Design review of a minibinder against a RelE/ParE family toxin

The target was a type II toxin-antitoxin system RelE/ParE family toxin from a Rubrobacteraceae bacterium.

Target sequence: MGTSSPKRRLFVNRAGVESLLELPKNIQRQALRKMGTVEAAPESAGYPLRKPLQGFRGIHSGRYRIIWRLLTLAEGEVAAEVVYVGIRSEGAQRDAYAELQKHFNALDL

Starting binder sequence: SLLKAFEKVKKDYEKNPEEYKKAKGIEDTLVEHPSLESIEEFYIKFIIAEIASKEKDPEKLQKIFEKIEKIIKKLEQ

Every structure and every effect on binding described here was predicted computationally rather than measured.

Step 1 combined p.Leu30Pro and p.Phe46Leu. The binder's loop residue Leu30 had rested against target Phe11, Asn13 and Glu81, and Phe46, in helix 4, against target Arg14. The predicted outcome was a large loss of binding. No reliable pose emerged. Proline may have distorted the loop, but the mutations were not tested separately.

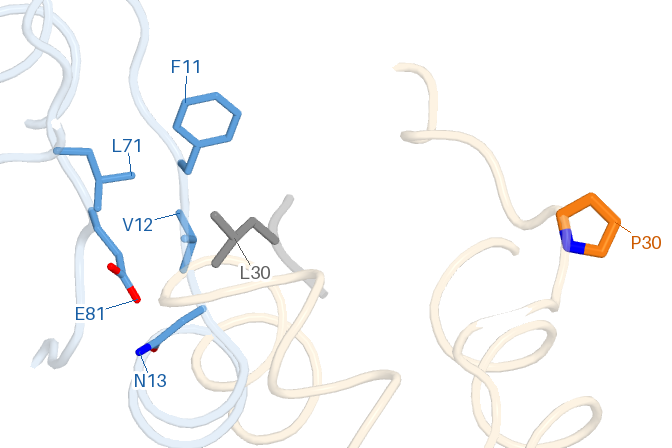
Binder p.Leu30Pro, old side chain in gray and new in orange, with target Phe11, Asn13 and Glu81 in blue. The close-ups each come from a single predicted structure, whose polar contacts are dashed; the text goes by what most predictions agree on, which may be fewer bonds.

Step 2 made p.Leu36Phe and p.Phe46Tyr in helix 4, where Leu36 had touched target Gln28, Arg29 and Leu32, and Phe46 target Arg14. Predicted binding moved sharply downward. The binder could not be placed with confidence; perhaps a rigid ring fitted poorly in the space Leu36 had filled.

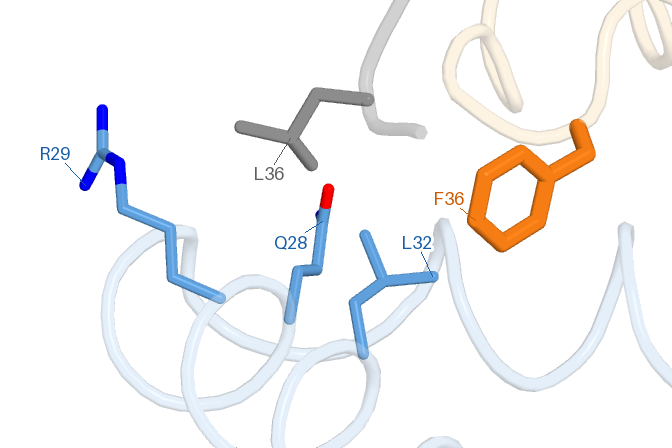
Binder p.Leu36Phe with target Gln28, Arg29 and Leu32.

Step 3 paired p.Glu32Phe with p.Ile39Leu. Loop residue Glu32 had formed a salt bridge with target Arg9 and touched Phe11, while Ile39, in helix 4, had sat against target Val12, Val17, Leu20 and Leu21. The variant was predicted to bind more loosely than the baseline. Its pose was uncertain, but phenylalanine cannot form a salt bridge, which plausibly contributed.

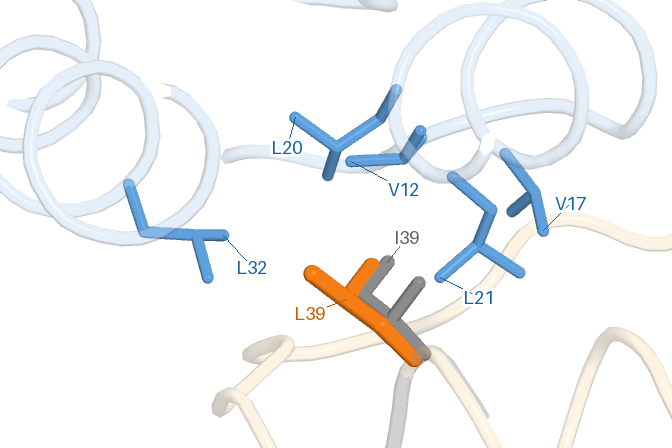
Binder p.Ile39Leu with target Val12, Val17, Leu20 and Leu21.

Step 4 introduced p.Pro34Tyr and p.Tyr43Asp. Loop residue Pro34 had contacted target Leu10, Val12 and Leu32, and Tyr43, in helix 4, target Glu18 and Leu21. Relative to the baseline, the pair greatly reduced modelled binding. No dependable pose resulted. Losing proline may have loosened the loop, and aspartate may have repelled target Glu18.

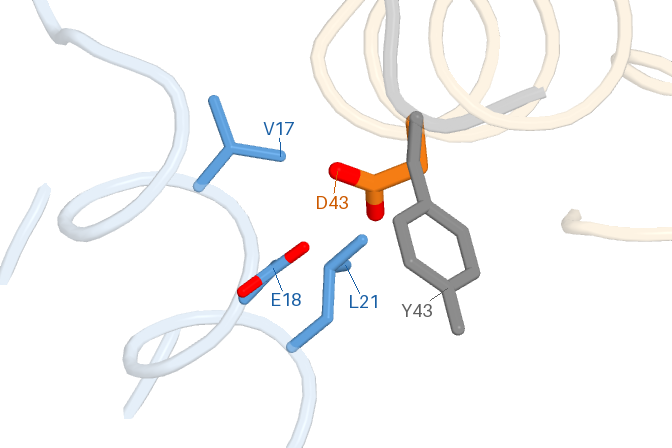
Binder p.Tyr43Asp with target Val17, Glu18 and Leu21.

Step 5 changed the loop with p.Val31Gln and p.Glu32Arg. Val31 had shared a backbone hydrogen bond with target Val12, and Glu32 had paired with target Arg9. The computed verdict was severe impairment. The new contacts were unresolved, though repulsion between the introduced arginine and target Arg9 was a possible cause.

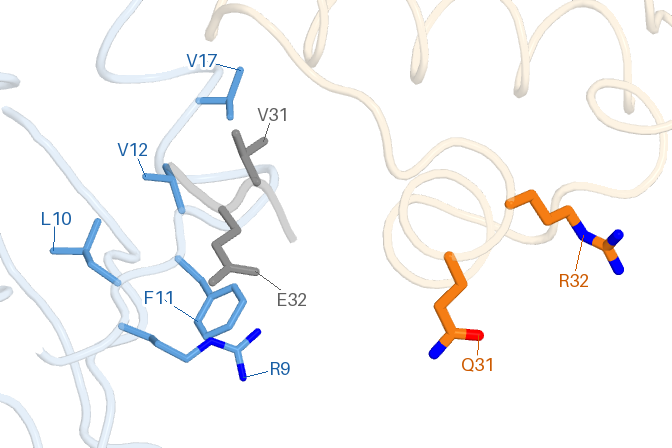
Binder p.Val31Gln and p.Glu32Arg with target Arg9, Phe11 and Val12.

Step 6 tried p.Glu32Pro and p.Leu36Tyr. Glu32 had engaged target Arg9 and Phe11, and Leu36 target Gln28, Arg29 and Leu32. The change was predicted to be strongly affinity-reducing. There was no trustworthy pose; the missing charge, a constrained backbone or the bulkier ring could each have been responsible.

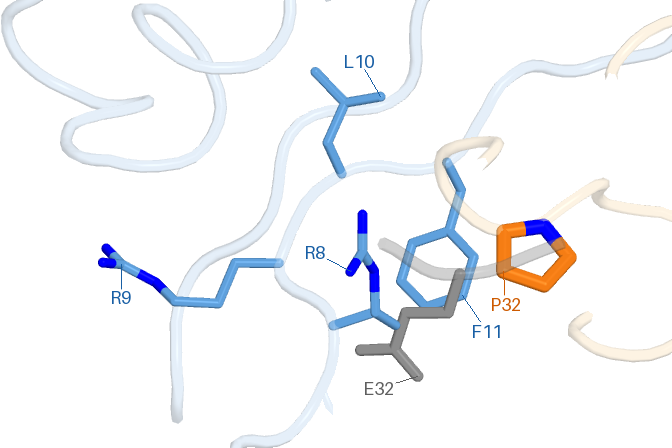
Binder p.Glu32Pro with target Arg9, Leu10 and Phe11.

Step 7 made p.Ile47Gln and p.Glu50Lys in helix 4. Ile47 had lacked a steady partner, while Glu50 had formed a salt bridge with target Arg14. The predicted outcome was a gain in binding, and the variant became the baseline.

Gln47 hydrogen-bonded to target Gln101 and touched Phe104, while binder Lys50 made no lasting contact. Binder Tyr43 exchanged target Glu18 for Gln101 and Phe104, and binder Leu2 reached target Leu100. These contacts near the target's C-terminus may have outweighed the lost salt bridge.

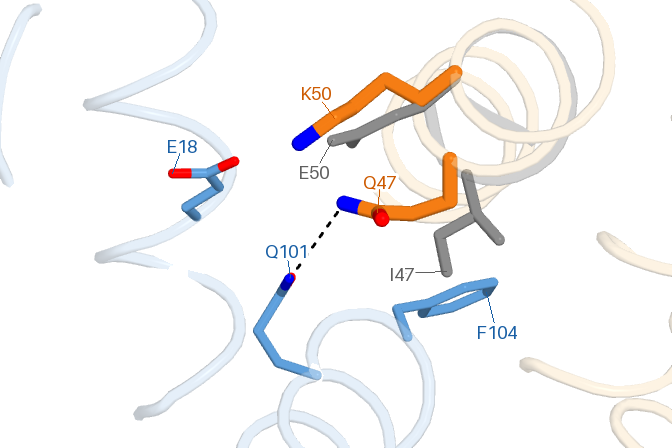
Binder p.Ile47Gln and p.Glu50Lys with target Glu18, Gln101 and Phe104.

Step 8 combined p.His33Asn, p.Phe46Trp and p.Leu75Arg. Loop residue His33 had only grazed target Leu10 and Glu39. Binder Phe46 had leaned on target Arg14, and Leu75, in helix 5, on target Ala96, Glu99 and Leu100. Predicted binding moved upward, and all three mutations were carried forward.

Asn33 made a backbone hydrogen bond with target Leu10, Trp46 kept the contact with target Arg14, and Arg75 had no steady partner. Binder Leu2 left target Tyr97 and Leu100, and binder Glu40 lost a hydrogen bond to Tyr97. Better pairing of the loop with the target strand was a plausible explanation, though no mutation was isolated.

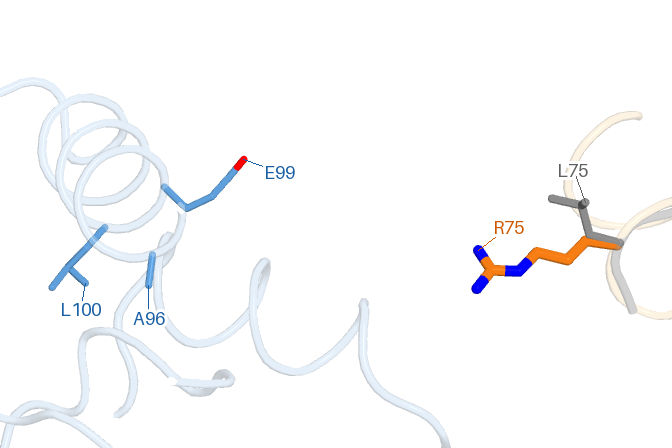
Binder p.Leu75Arg with target Ala96, Glu99 and Leu100.

Step 9 introduced p.Lys24Tyr and p.Val31Trp. Lys24, in helix 3, had made no regular target contact, and Val31 had bonded to the backbone of target Val12. The variant was predicted to bind far more loosely than the baseline. Its placement was uncertain. Tryptophan may have disturbed the extended backbone shape that valine favors.

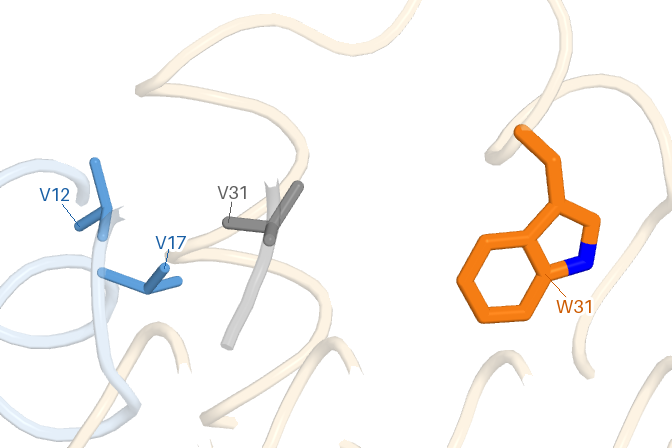
Binder p.Val31Trp with target Val12 and Val17.

Step 10 made p.Trp46Leu and p.Ile68Leu. Trp46 had lain against target Arg14, and Ile68, in helix 5, had lacked a steady target contact. The pair improved modelled binding and entered the baseline. Leu46 still touched target Arg14, Leu68 gained no partner, and binder Arg75 now hydrogen-bonded to the backbone of target Leu21, perhaps through a small repacking. Leucine's acceptability at position 46 pointed toward p.Leu30Pro as the problem in step 1, although the background differed.

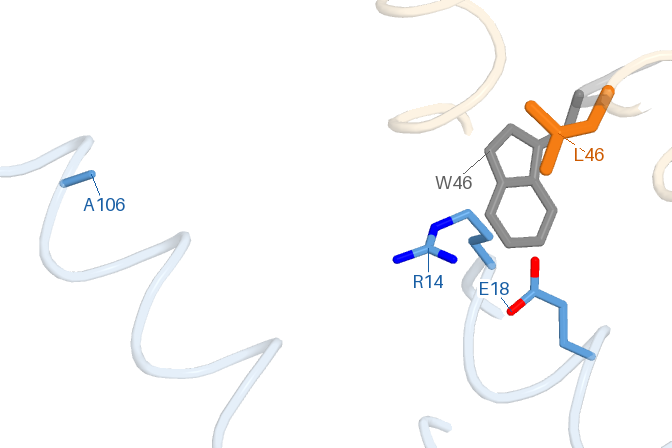
Binder p.Trp46Leu with target Arg14, Glu18 and Ala106.

Step 11 combined p.Val31Pro, p.Asn33Pro and p.Ile39Leu. Val31 and Asn33 had made backbone hydrogen bonds with target Val12 and Leu10, respectively, and Ile39 had covered the hydrophobic patch around target Val17. The computed verdict was severe impairment. No reliable complex emerged. Proline lacks a backbone amide hydrogen and restricts the chain, so the prolines probably disrupted pairing with the strand.

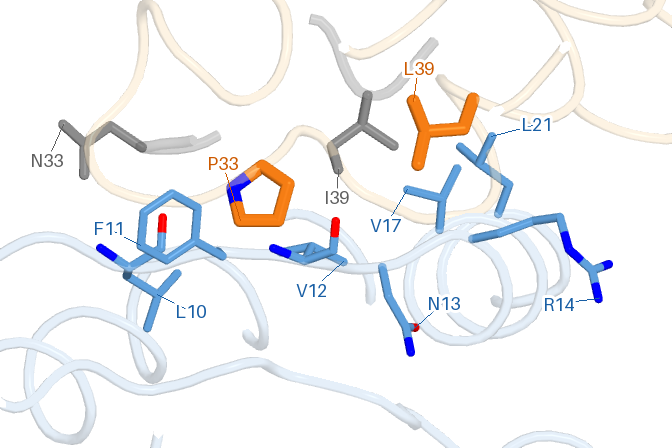
Binder p.Ile39Leu and p.Asn33Pro with target Leu10, Val12, Val17 and Leu21.

Step 12 paired p.Leu30Pro with p.Ile64Leu. Leu30 had touched target Phe11, Asn13 and Glu81, while Ile64, in helix 5, had no consistent target partner. The change was predicted to reduce affinity greatly. The pose was unresolved, but a second loss involving Pro30 strengthened the suspicion that it did not suit this loop.

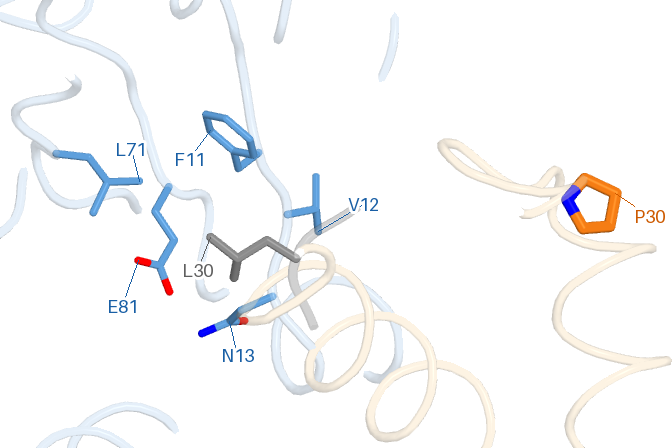
Binder p.Leu30Pro with target Phe11, Asn13 and Glu81.

Step 13 tried p.Leu46Gln and p.Arg75Tyr. Leu46 had rested on target Arg14, and Arg75 had bonded to the backbone of target Leu21. The predicted outcome was a loss of binding. Gln46 held no steady contact, Tyr75 lay against target Leu100 instead, and binder Glu27 stopped packing against target Arg14. Weaker packing around that arginine, the missing hydrogen bond, or both could explain the loss.

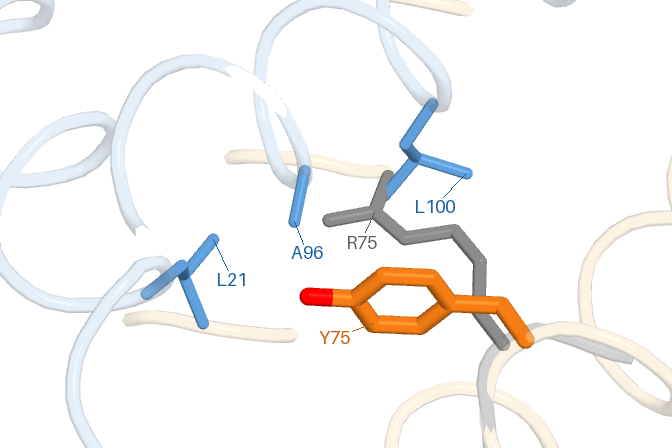
Binder p.Arg75Tyr with target Leu21, Ala96 and Leu100.

Step 14 made p.Val31Met and p.Ile39Val. Val31 had paired with the backbone of target Val12, and Ile39 had contacted target Val12, Val17, Leu20 and Leu21. Predicted binding moved steeply downward. The binder had no dependable placement. Valine may have underfilled the hydrophobic patch, or methionine may have supported the loop's shape less well.

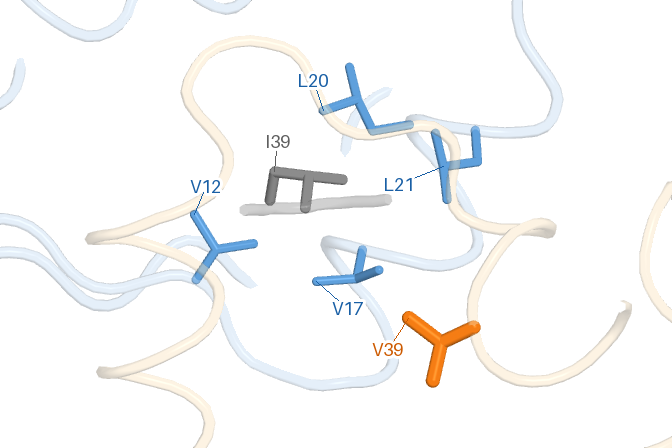
Binder p.Ile39Val with target Val12, Val17, Leu20 and Leu21.

Step 15 introduced p.Leu30Gln and p.Phe42Ile. Leu30 had met target Phe11, Asn13 and Glu81, and Phe42, in helix 4, target Arg14 and Val17. The variant was expected to be much looser than the baseline. Its contacts could not be established, but a more polar residue at one site and a smaller one at the other may have weakened nonpolar packing.

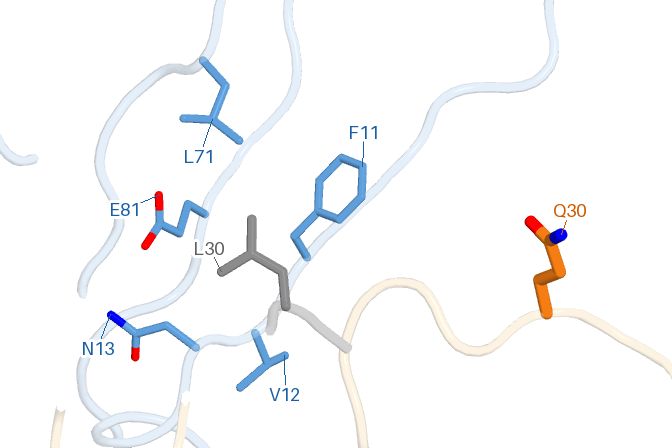
Binder p.Leu30Gln with target Phe11, Asn13 and Glu81.

Step 16 combined p.Glu19Lys, in helix 2, with p.Asp28Asn, in helix 3. Glu19 had lacked a steady target contact, and Asp28 had just brushed target His103. The pair improved modelled binding and was carried forward. Neither new residue engaged the target consistently, so the contacts did not explain the gain.

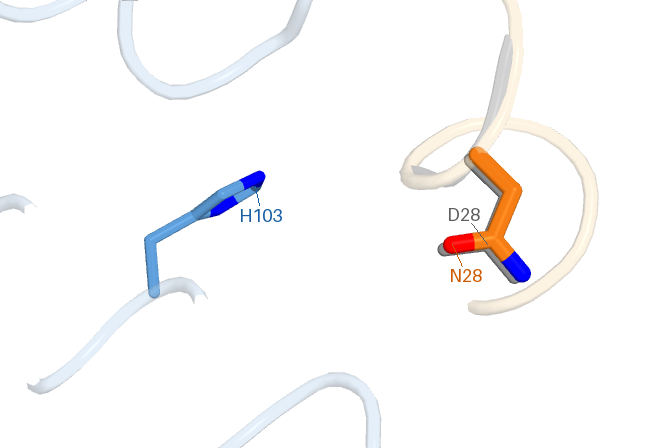
Binder p.Asp28Asn with target His103.

Step 17 made p.Glu27Ser and p.Leu36Ile. Glu27, in helix 3, had lain against target Arg14 in a salt bridge, and Leu36 had touched target Gln28, Arg29 and Leu32. The computed verdict was severe impairment. The binder shifted, leaving Ser27 without a steady partner and Ile36 only grazing target Arg14. Losing the salt bridge or altering the side-chain branching may have dislodged it.

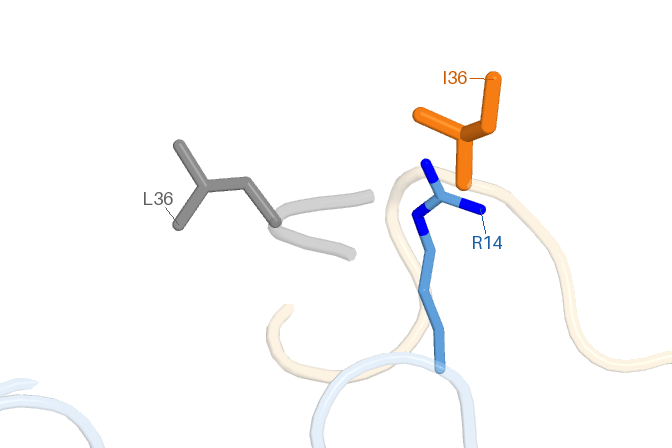
Binder p.Leu36Ile with target Arg14.

The best design was the baseline set in step 16, predicted to bind far better than the start. It carried p.Glu19Lys, p.Asp28Asn, p.His33Asn, p.Phe46Leu, p.Ile47Gln, p.Glu50Lys, p.Ile68Leu and p.Leu75Arg. The contacts gained in step 7 were absent from its confidently modelled interface, where binder Tyr43 again touched target Glu18.

Final binder sequence: SLLKAFEKVKKDYEKNPEKYKKAKGIENTLVENPSLESIEEFYIKLQIAKIASKEKDPEKLQKIFEKLEKIIKKREQ

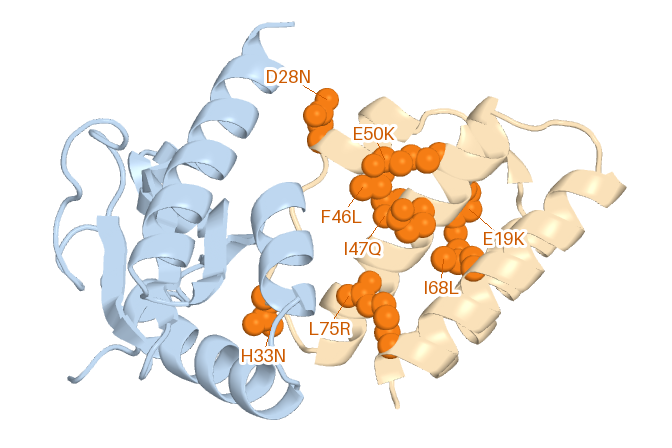
The final complex, with the target pale blue, the binder pale orange and side chains differing from the start as orange spheres.

The predictions favored a binder loop running along the target strand from Arg9 to Val12. That meant nonpolar Leu30 against target Phe11, acidic Glu32 opposite target Arg9, backbone hydrogen bonds from Val31 and Asn33, and compact Pro34 against target Leu10, Val12 and Leu32.

In binder helix 4, they favored aliphatic Leu36 and Ile39 and aromatic Phe42 and Tyr43, covering the target surface around Val17, Leu21 and Leu32. At the edges, acidic Glu27 and Glu40 met target Arg14 and Lys25, nonpolar Leu46 lay against target Arg14, and Arg75 donated a hydrogen bond to the backbone of target Leu21.

The predictions argued against new prolines in the loop, loss of the acids at binder positions 27 and 32, rings at 36, polar replacements at 30 or 46, an acid at 43, and even conservative swaps at 36 and 39. Because mutations always came in combination, each warning remained an inference. Every predicted gain left binder Leu30, Val31, Glu32, Pro34, Leu36 and Ile39 intact and changed the residues around them.